Substitutions in a nanobody designed against a Rhodospirillales acyl carrier protein

Target acyl carrier protein: MHTLKRLMNVFSTVLEIDDETTIKNLEYNTIPKWDSVGHMQLIAAIETEFDILMETEQIIDMNCFDMACSILGDHGIDNITRK

Starting nanobody: QVQLVESGGGLVQAGASLRLSCAASGSSDILLRSVMGWYRQAPGKQRELVAAILGDGRLTNYADSVKGRFTISRDRAKNMVYLQMNSLKPEDTAVYYCNFDAVRRGQRYESWGQGTQVTVSS

Folding the sequences together gives this model.
């Protein structure tokens, strides 16, 4: 819950979207703000918020909010991933 | 809090090279967790992305018009970001701006340099 809200806030701030349902359903490169530069900004913001360093393959694979949750779980930031 | 100062612009002939530098003032850890880049604005045109780099250098991105000719890089020890511009063309003529972007504690922080003029004559 708390971790989920922090991740939602990062997405909301970087992508300039307030609606949580929209954020949960977003995919990379389907809105103007989540292009390749927006992706870099999102990666940097997530790493700052959670004090992690993503692997290159994780950066490439992060194409939606649920994948971002999964990546946080891989870094030991739990309670929102089911894998 | 991050201040950016560009240098290295000038007047050159087509086919020449220039290297732009951007000195960032701020702690090195804030620069590591940010996106920095170069944008340009030509007369009568909108500002456009040229190149971007993740603060630790893991990722770069280039506009199609400069791929293979321009290289973005950084020197973490000196808090510098560089744009190496090779095979310059008249259409590269613009004011070039350094940019910094980071999000911390739910807030977005963005800084721009003053700009440096690049003019490429035929």
């Amino acid at each position: 819950m708390h971790t989920l809200k922090r991740l939602m806030n990062v997405f909301s701030t970087v992508l300039e979207i307030d609606d949580e349902t929209t954020i949960k359903n977003l995919e990379y490169n389907t809105i103007p703000k989540w292009d390749s530069v927006g992706h870099m900004q999102l990666i940097a913001a997530i790493e700052t918020e959670f004090d992690i360093l993503m692997e290159t393959e994780q950066i490439i694979d992060m194409n939606c909010f649920d994948m971002a949750c999964s990546i946080l779980g891989d870094h030991g930031i739990d309670n929102i991933t089911r894998k | 809090q991050v201040q950016l100062v560009e240098s290295g612009g000038g007047l050159v002939q087509a086919g020449a090279s220039l290297r732009l530098s951007c000195a960032a003032s701020g702690s090195s850890d804030i620069l590591l967790r940010s996106v920095m880049g170069w944008y340009r604005q030509a007369p009568g045109k909108q500002r456009e992305l040229v190149a971007a780099i993740l603060g630790d250098g893991r990722l770069t991105n280039y506009a199609d018009s400069v791929k293979g000719r321009f290289t973005i890089s950084r020197d973490r020890a000196k808090n510098m970001v560089y744009l190496q511009m090779n095979s310059l063309k008249p259409e590269d003529t613009a004011v070039y701006y350094c940019n910094f972007d980071a999000v911390r504690r739910g807030q977005r922080y963005e800084s721009w340099g003053q700009g440096t003029q690049v003019t490429v004559s035929s």

The site is largely helical. Target Val37, Met40, Ala44 and Ile59 offer a nonpolar surface to the binder's CDR1, CDR2 and framework, while target Thr13, Val14, Gln41 and Ala45 meet CDR3. Target Glu16, Glu47 and Asp51 initially pair with binder Arg108, Arg58 and Arg33, respectively. Numbering is sequential along each chain and follows no antibody scheme.

All structures and outcomes are computed rather than measured, and real binding may differ. Each mutant is built from the baseline, the best binder design up to that point.

(1) Consider Leu59 to Val in CDR2 with Asp101 to Glu in CDR3. Leu59 rests against target Met40 and Ile59, and Asp101 against target Gln41. The pair is predicted to hurt binding. Val59 keeps the same partners, while Glu101 hydrogen-bonds to target Gln41 and binder Arg108 trades that partner for the backbone of target Thr13. Either this rearrangement or valine's shorter reach could be responsible.

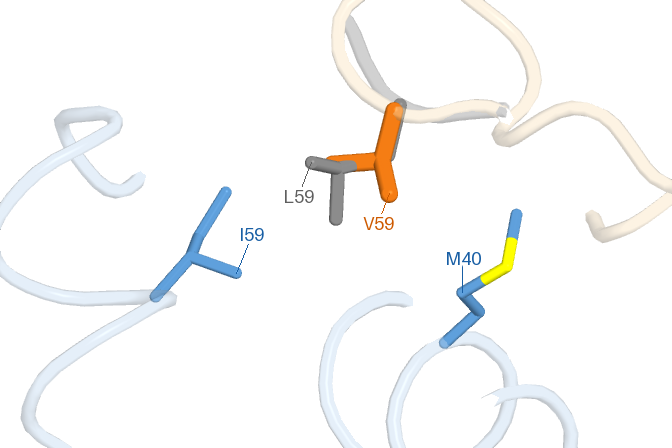
Leu59 to Val beside target Met40 and Ile59, with the old side chain gray, the new one orange and target residues blue. Here and below, any dashes link polar atoms that lie close in one sampled model; the description keeps to bonds found in a majority of the models.

(2) This mutant carries Arg108 to Met in CDR3. The arginine forms a salt bridge with target Glu16 and hydrogen bonds to target Gln41 and the Val14 backbone. It is predicted that the mutant underperforms the baseline. Methionine only grazes target Thr13 and Val14, and binder Asp101 leaves target Gln41. Losing the charge and hydrogen-bond donors is the likely cost.

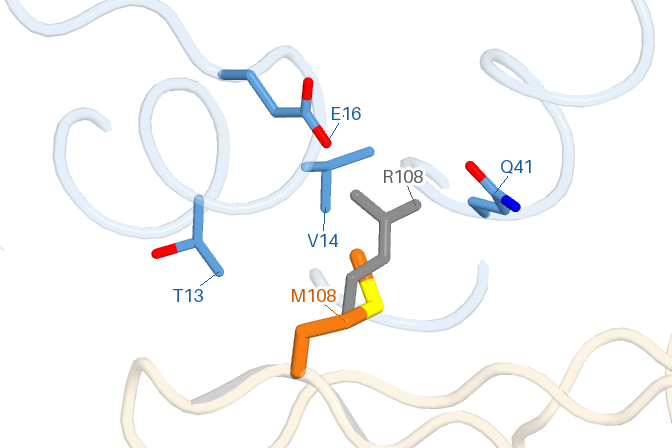
Arg108 to Met with target Thr13, Val14, Glu16 and Gln41.

(3) Arg58 to Pro in CDR2 accompanies Asp101 to Gln, Val103 to Ala and Arg105 to Lys in CDR3. On the target, Arg58 engages Glu47, Leu53 and the Met54 backbone, Asp101 meets Gln41, Val103 covers Thr13, Val14 and Ala45, and Arg105 brushes Glu49. Versus the baseline, predicted binding is far worse. No reliable arrangement of the complex emerges. Proline's inability to form a salt bridge may contribute, but no substitution is isolated.

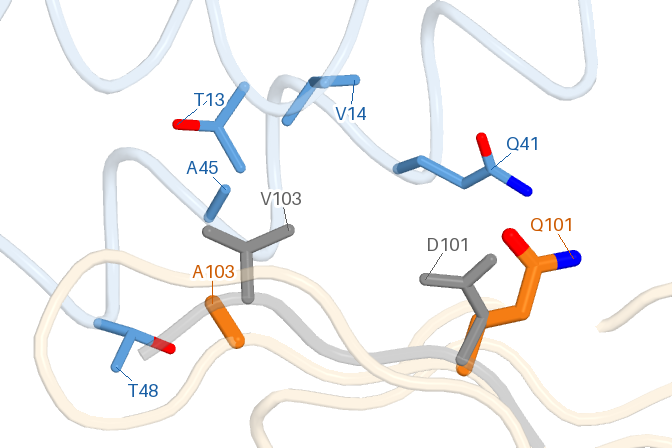
Val103 to Ala and Asp101 to Gln, overlaid on the baseline pose, with target Thr13, Val14, Gln41, Ala45 and Thr48.

(4) Take Arg33 to Ser in CDR1 with Arg108 to Asp. Arg33 contacts target Glu47, Thr48 and Asp51, and Arg108 pairs with target Glu16. The change is expected to hurt binding severely. The binder cannot be placed with confidence, plausibly because both salt bridges become impossible and aspartate would repel target Glu16.

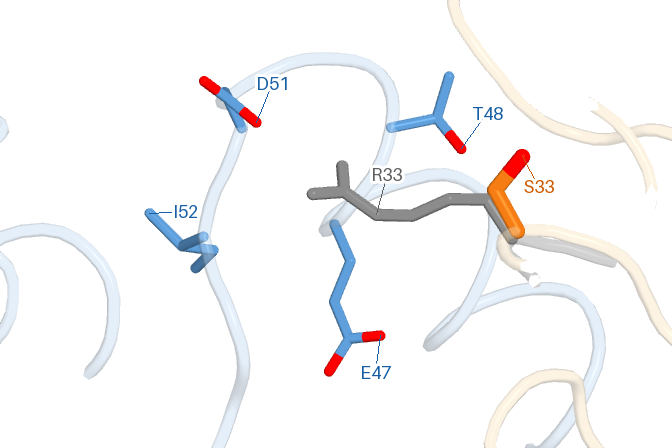
Arg33 to Ser, overlaid on the baseline pose, with target Glu47, Thr48, Asp51 and Ile52.

(5) Here the binder carries Val35 to Thr in CDR1 and Arg108 to Asn. Val35 lies against target Met40 and Gln41, and Arg108 engages target Val14, Glu16 and Gln41. Modelled binding falls far below the baseline. Thr35 retains only target Gln41, and Asn108 scarcely reaches target Thr13. The losses of nonpolar packing and charge pairing probably compound.

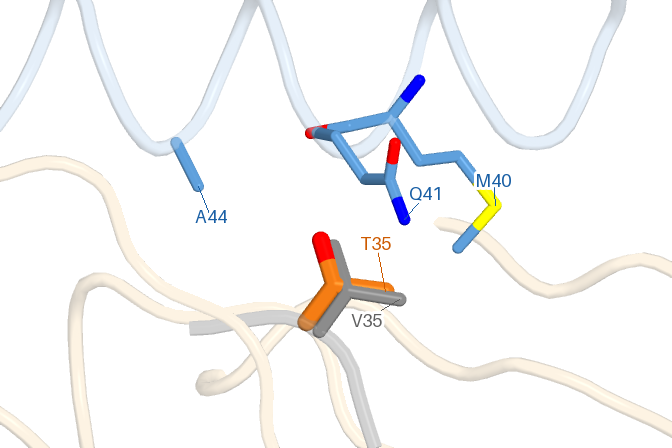
Val35 to Thr with target Met40, Gln41 and Ala44.

(6) Thr60 to Ala shortens a CDR2 residue that only skims target Met40. Versus the baseline, the mutant is predicted to bind better, and it becomes the new baseline. Ala60 is equally peripheral, and binder Arg33, Leu54 and Leu59 lose packing against target Glu47, Ala44 and Met40, respectively. These contacts do not explain the gain.

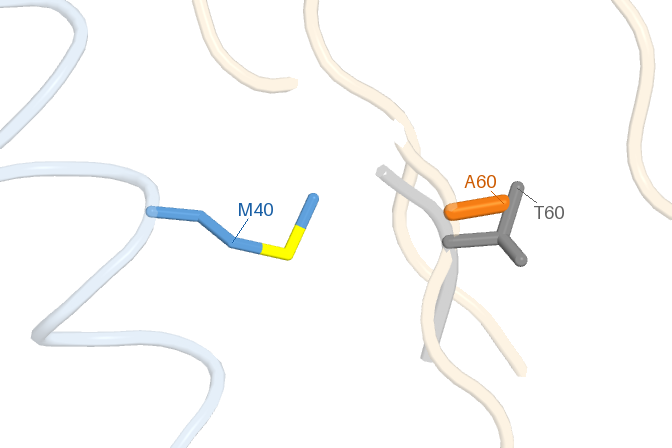
Thr60 to Ala with target Met40.

(7) Consider Leu54 to Arg in CDR2, where leucine leans on target Met40. It is predicted to hurt binding greatly. Arg54 gives up that contact for a salt bridge with target Glu47, already the partner of binder Arg58. Another ion pair apparently cannot replace nonpolar packing here.

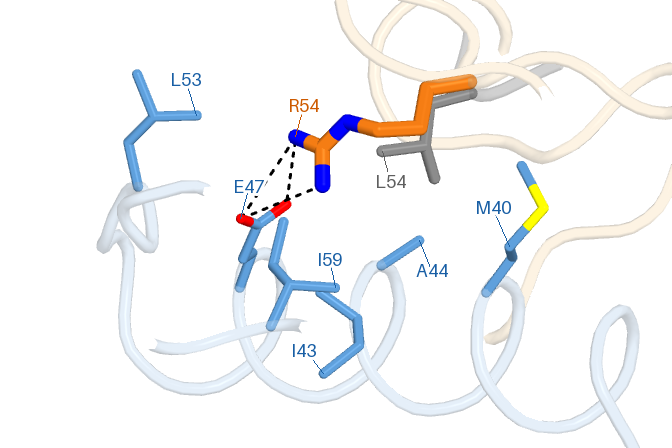
Leu54 to Arg with target Met40, Ile43, Ala44, Glu47, Leu53 and Ile59.

(8) This mutant carries Arg108 to Ile, replacing the partner of target Val14, Glu16 and Gln41. It trails the baseline in computed binding. Isoleucine settles against target Thr13, which seems too little to repay the lost salt bridge and hydrogen bonds.

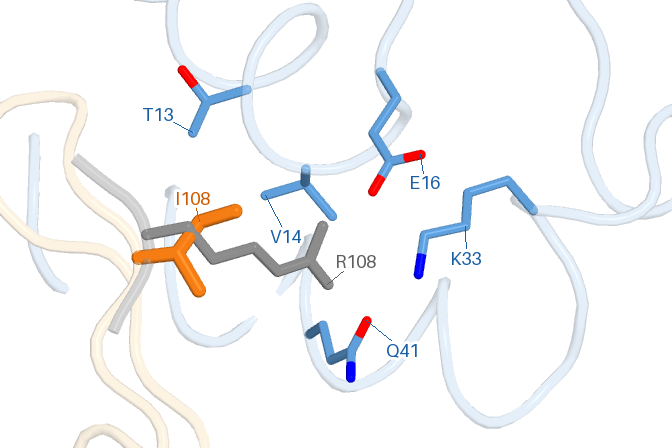
Arg108 to Ile with target Thr13, Val14, Glu16, Lys33 and Gln41.

(9) Ala52 to Ile and Leu59 to Tyr in CDR2 join Asp101 to Asn and Ala102 to Leu in CDR3. Ala52 contacts target Met40, Leu59 now only grazes target Met40 and Ile59, Asp101 meets target Gln41, and Ala102 has no lasting partner. Versus the baseline, predicted binding is better, and all four are carried forward. Ile52 spans target Val37 and Met40, and Tyr59 covers target Met40, Thr56, Ile59 and Ile60. Contacts at binder positions 101 and 102 are unchanged, while binder Arg33 loses target Glu47, Thr48 and Asp51. Fuller coverage of the nonpolar surface may explain the gain, though no single substitution can be credited.

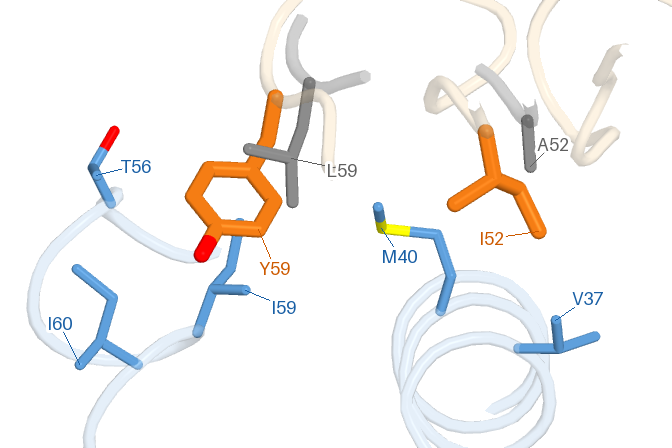
Leu59 to Tyr and Ala52 to Ile with target Val37, Met40, Thr56, Ile59 and Ile60.

(10) Take the reversion Ala60 to Thr, where alanine lightly touches target Met40. It is predicted to hurt binding. Threonine's contact is just as slight. Binder Arg33 and Leu54 regain target Thr48 and Ala44, respectively, while binder Arg108 loses a backbone hydrogen bond to target Thr13. Alanine is thus favored in both backgrounds, perhaps through an indirect effect on loop position.

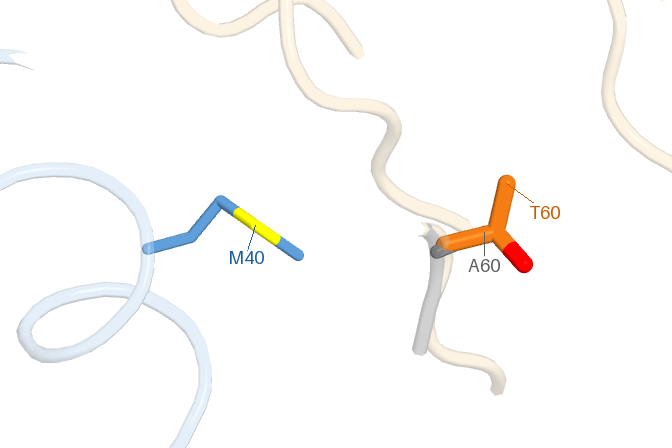
Ala60 to Thr with target Met40.

(11) Here the binder carries Ala60 to Met, Val103 to Phe, Gly106 to Leu and Arg108 to Gln. On the target, Ala60 skims Met40, Val103 covers Thr13, Val14 and Ala45, Gly106 brushes Thr13, and Arg108 engages Thr13, Val14, Glu16 and Gln41. The mutant is predicted to underperform the baseline by a wide margin. Met60 stays peripheral, Phe103 adds target Gln41, and Leu106 lies along target Asn9, Val10 and Thr13. Gln108, however, merely grazes target Gln41, and binder Arg104 leaves target Thr48. The added packing apparently cannot offset these losses.

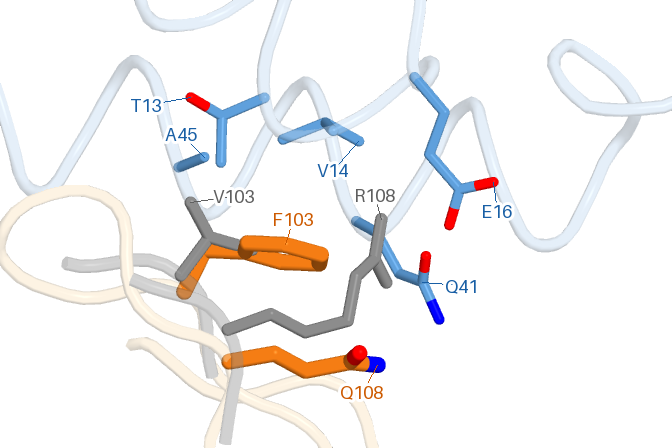
Val103 to Phe and Arg108 to Gln with target Thr13, Val14, Glu16, Gln41 and Ala45.

(12) Asp56 to Glu in CDR2 accompanies Val103 to Glu, Arg104 to His and Arg108 to Lys. Asp56 brushes target Leu53, Arg104 rests on target Thr48, and Val103 and Arg108 have the partners just described. Versus the baseline, computed binding is far worse. Glu56 makes no persistent contact, His104 only skims target Thr48, and Lys108 keeps just the salt bridge. Glu103 retains valine's partners, so a charge now sits on a largely nonpolar patch, a plausible but unisolated penalty.

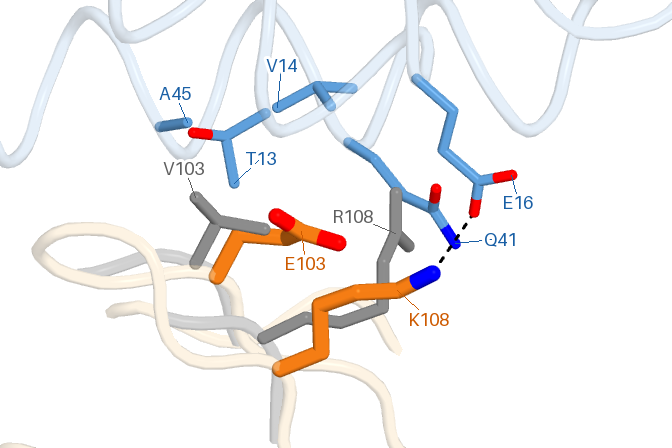
Arg108 to Lys and Val103 to Glu with target Thr13, Val14, Glu16, Gln41 and Ala45.

(13) Consider Arg108 to Leu, at the position linking target Glu16, Gln41 and the Thr13 and Val14 backbones. It is expected to hurt binding. Leucine finds no stable partner, binder Val35 leaves target Gln41, and binder Asn101 gains a hydrogen bond to that glutamine. The missing polar network is again the likely cause.

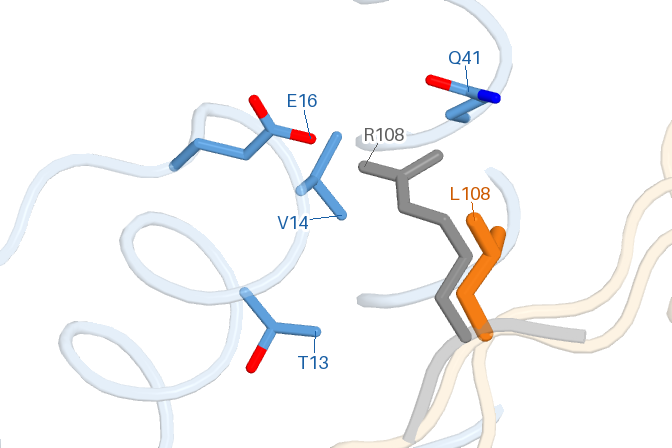
Arg108 to Leu with target Thr13, Val14, Glu16 and Gln41.

(14) This mutant carries Arg108 to Lys alone, starting from the same arginine contacts. It roughly matches the baseline in predicted binding, and arginine is retained. Lysine lies against target Thr13 and Val14 and preserves both the Glu16 salt bridge and the Val14 backbone hydrogen bond. A long, positive side chain therefore seems sufficient, which suggests that the decline in mutant 12 involves its other substitutions.

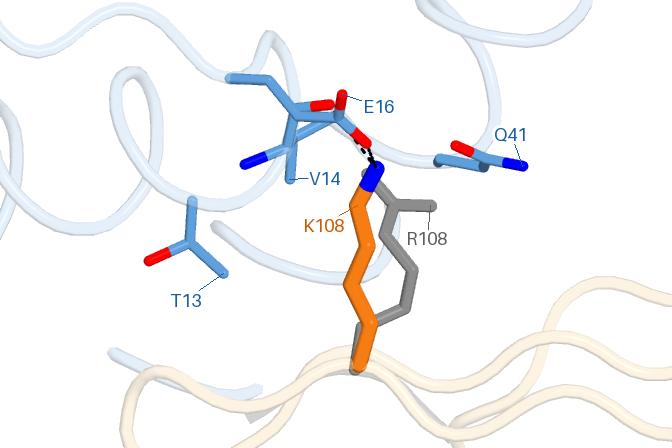
Arg108 to Lys with target Thr13, Val14, Glu16 and Gln41.

(15) Ser34 to Gly in CDR1 is paired with Arg104 to Ala in CDR3. Ser34 grazes target Ala44, and Arg104 rests on target Thr48. Versus the baseline, the mutant is predicted to bind better, and both substitutions are kept. Each new residue only brushes the old partner, and binder Val35 loses target Gln41. The contacts offer no explanation for the improvement.

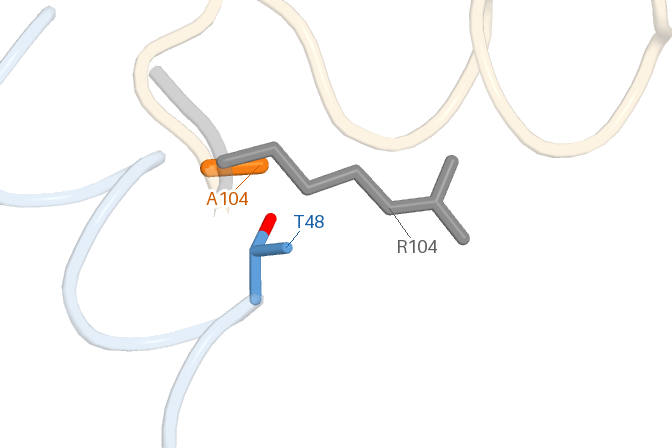
Arg104 to Ala with target Thr48.

(16) Take Asn101 to Asp, Leu102 to Ser, Arg105 to Tyr and Gly106 to Ser, all in CDR3. On the target, Asn101 meets Gln41, Leu102 skims Ala44 and Thr48, and Gly106 brushes Thr13, while Arg105 has no regular partner. The set is predicted to hurt binding. Asp101 hydrogen-bonds to target Gln41, but the other three make no lasting contact. Binder Val103 shifts from target Thr13 and Val14 to target Gln41 and Ala44, and binder Arg108 loses the target Val14 backbone, suggesting a less favorable seating of the loop.

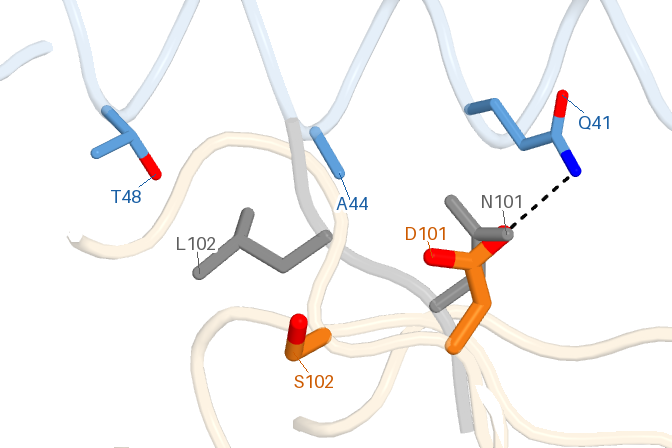
Asn101 to Asp and Leu102 to Ser with target Gln41, Ala44 and Thr48.

The best design is mutant 15, which accumulates Ser34 to Gly, Ala52 to Ile, Leu59 to Tyr, Thr60 to Ala, Asp101 to Asn, Ala102 to Leu and Arg104 to Ala. It is predicted to bind far better than the starting nanobody, with a confidently modelled interface.

Final nanobody: QVQLVESGGGLVQAGASLRLSCAASGSSDILLRGVMGWYRQAPGKQRELVAIILGDGRYANYADSVKGRFTISRDRAKNMVYLQMNSLKPEDTAVYYCNFNLVARGQRYESWGQGTQVTVSS

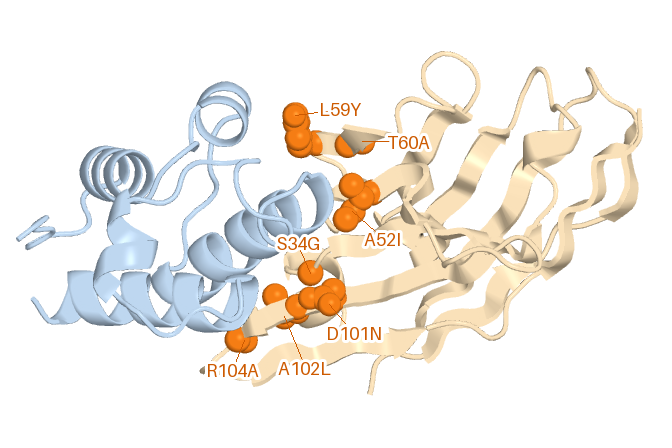
The final complex, with the target pale blue, the binder pale orange and side chains that differ from the start as orange spheres.

The predictions favor nonpolar coverage around target Met40, flanked by positive charges. Binder Val35, Leu49, Ile52, Leu54 and Tyr59 supply that coverage, although the larger residues at 52 and 59 are supported only as part of a group. Binder Val103 covers target Thr13, Val14 and Ala45, and binder Asn101 meets target Gln41. The clearest preference is for Arg or Lys at binder position 108, reaching target Glu16 and the Val14 backbone. Binder Arg58 and Arg33 pair with target Glu47 and Asp51, respectively, though the latter bridge comes and goes. Smaller residues are favored at binder position 60 and, jointly, at 34 and 104, for unclear reasons. The predictions argue against an uncharged or acidic residue at binder position 108 and against arginine at 54. On weaker evidence from combined substitutions, they also discourage replacing binder Arg33, Val35, Arg58 or Val103.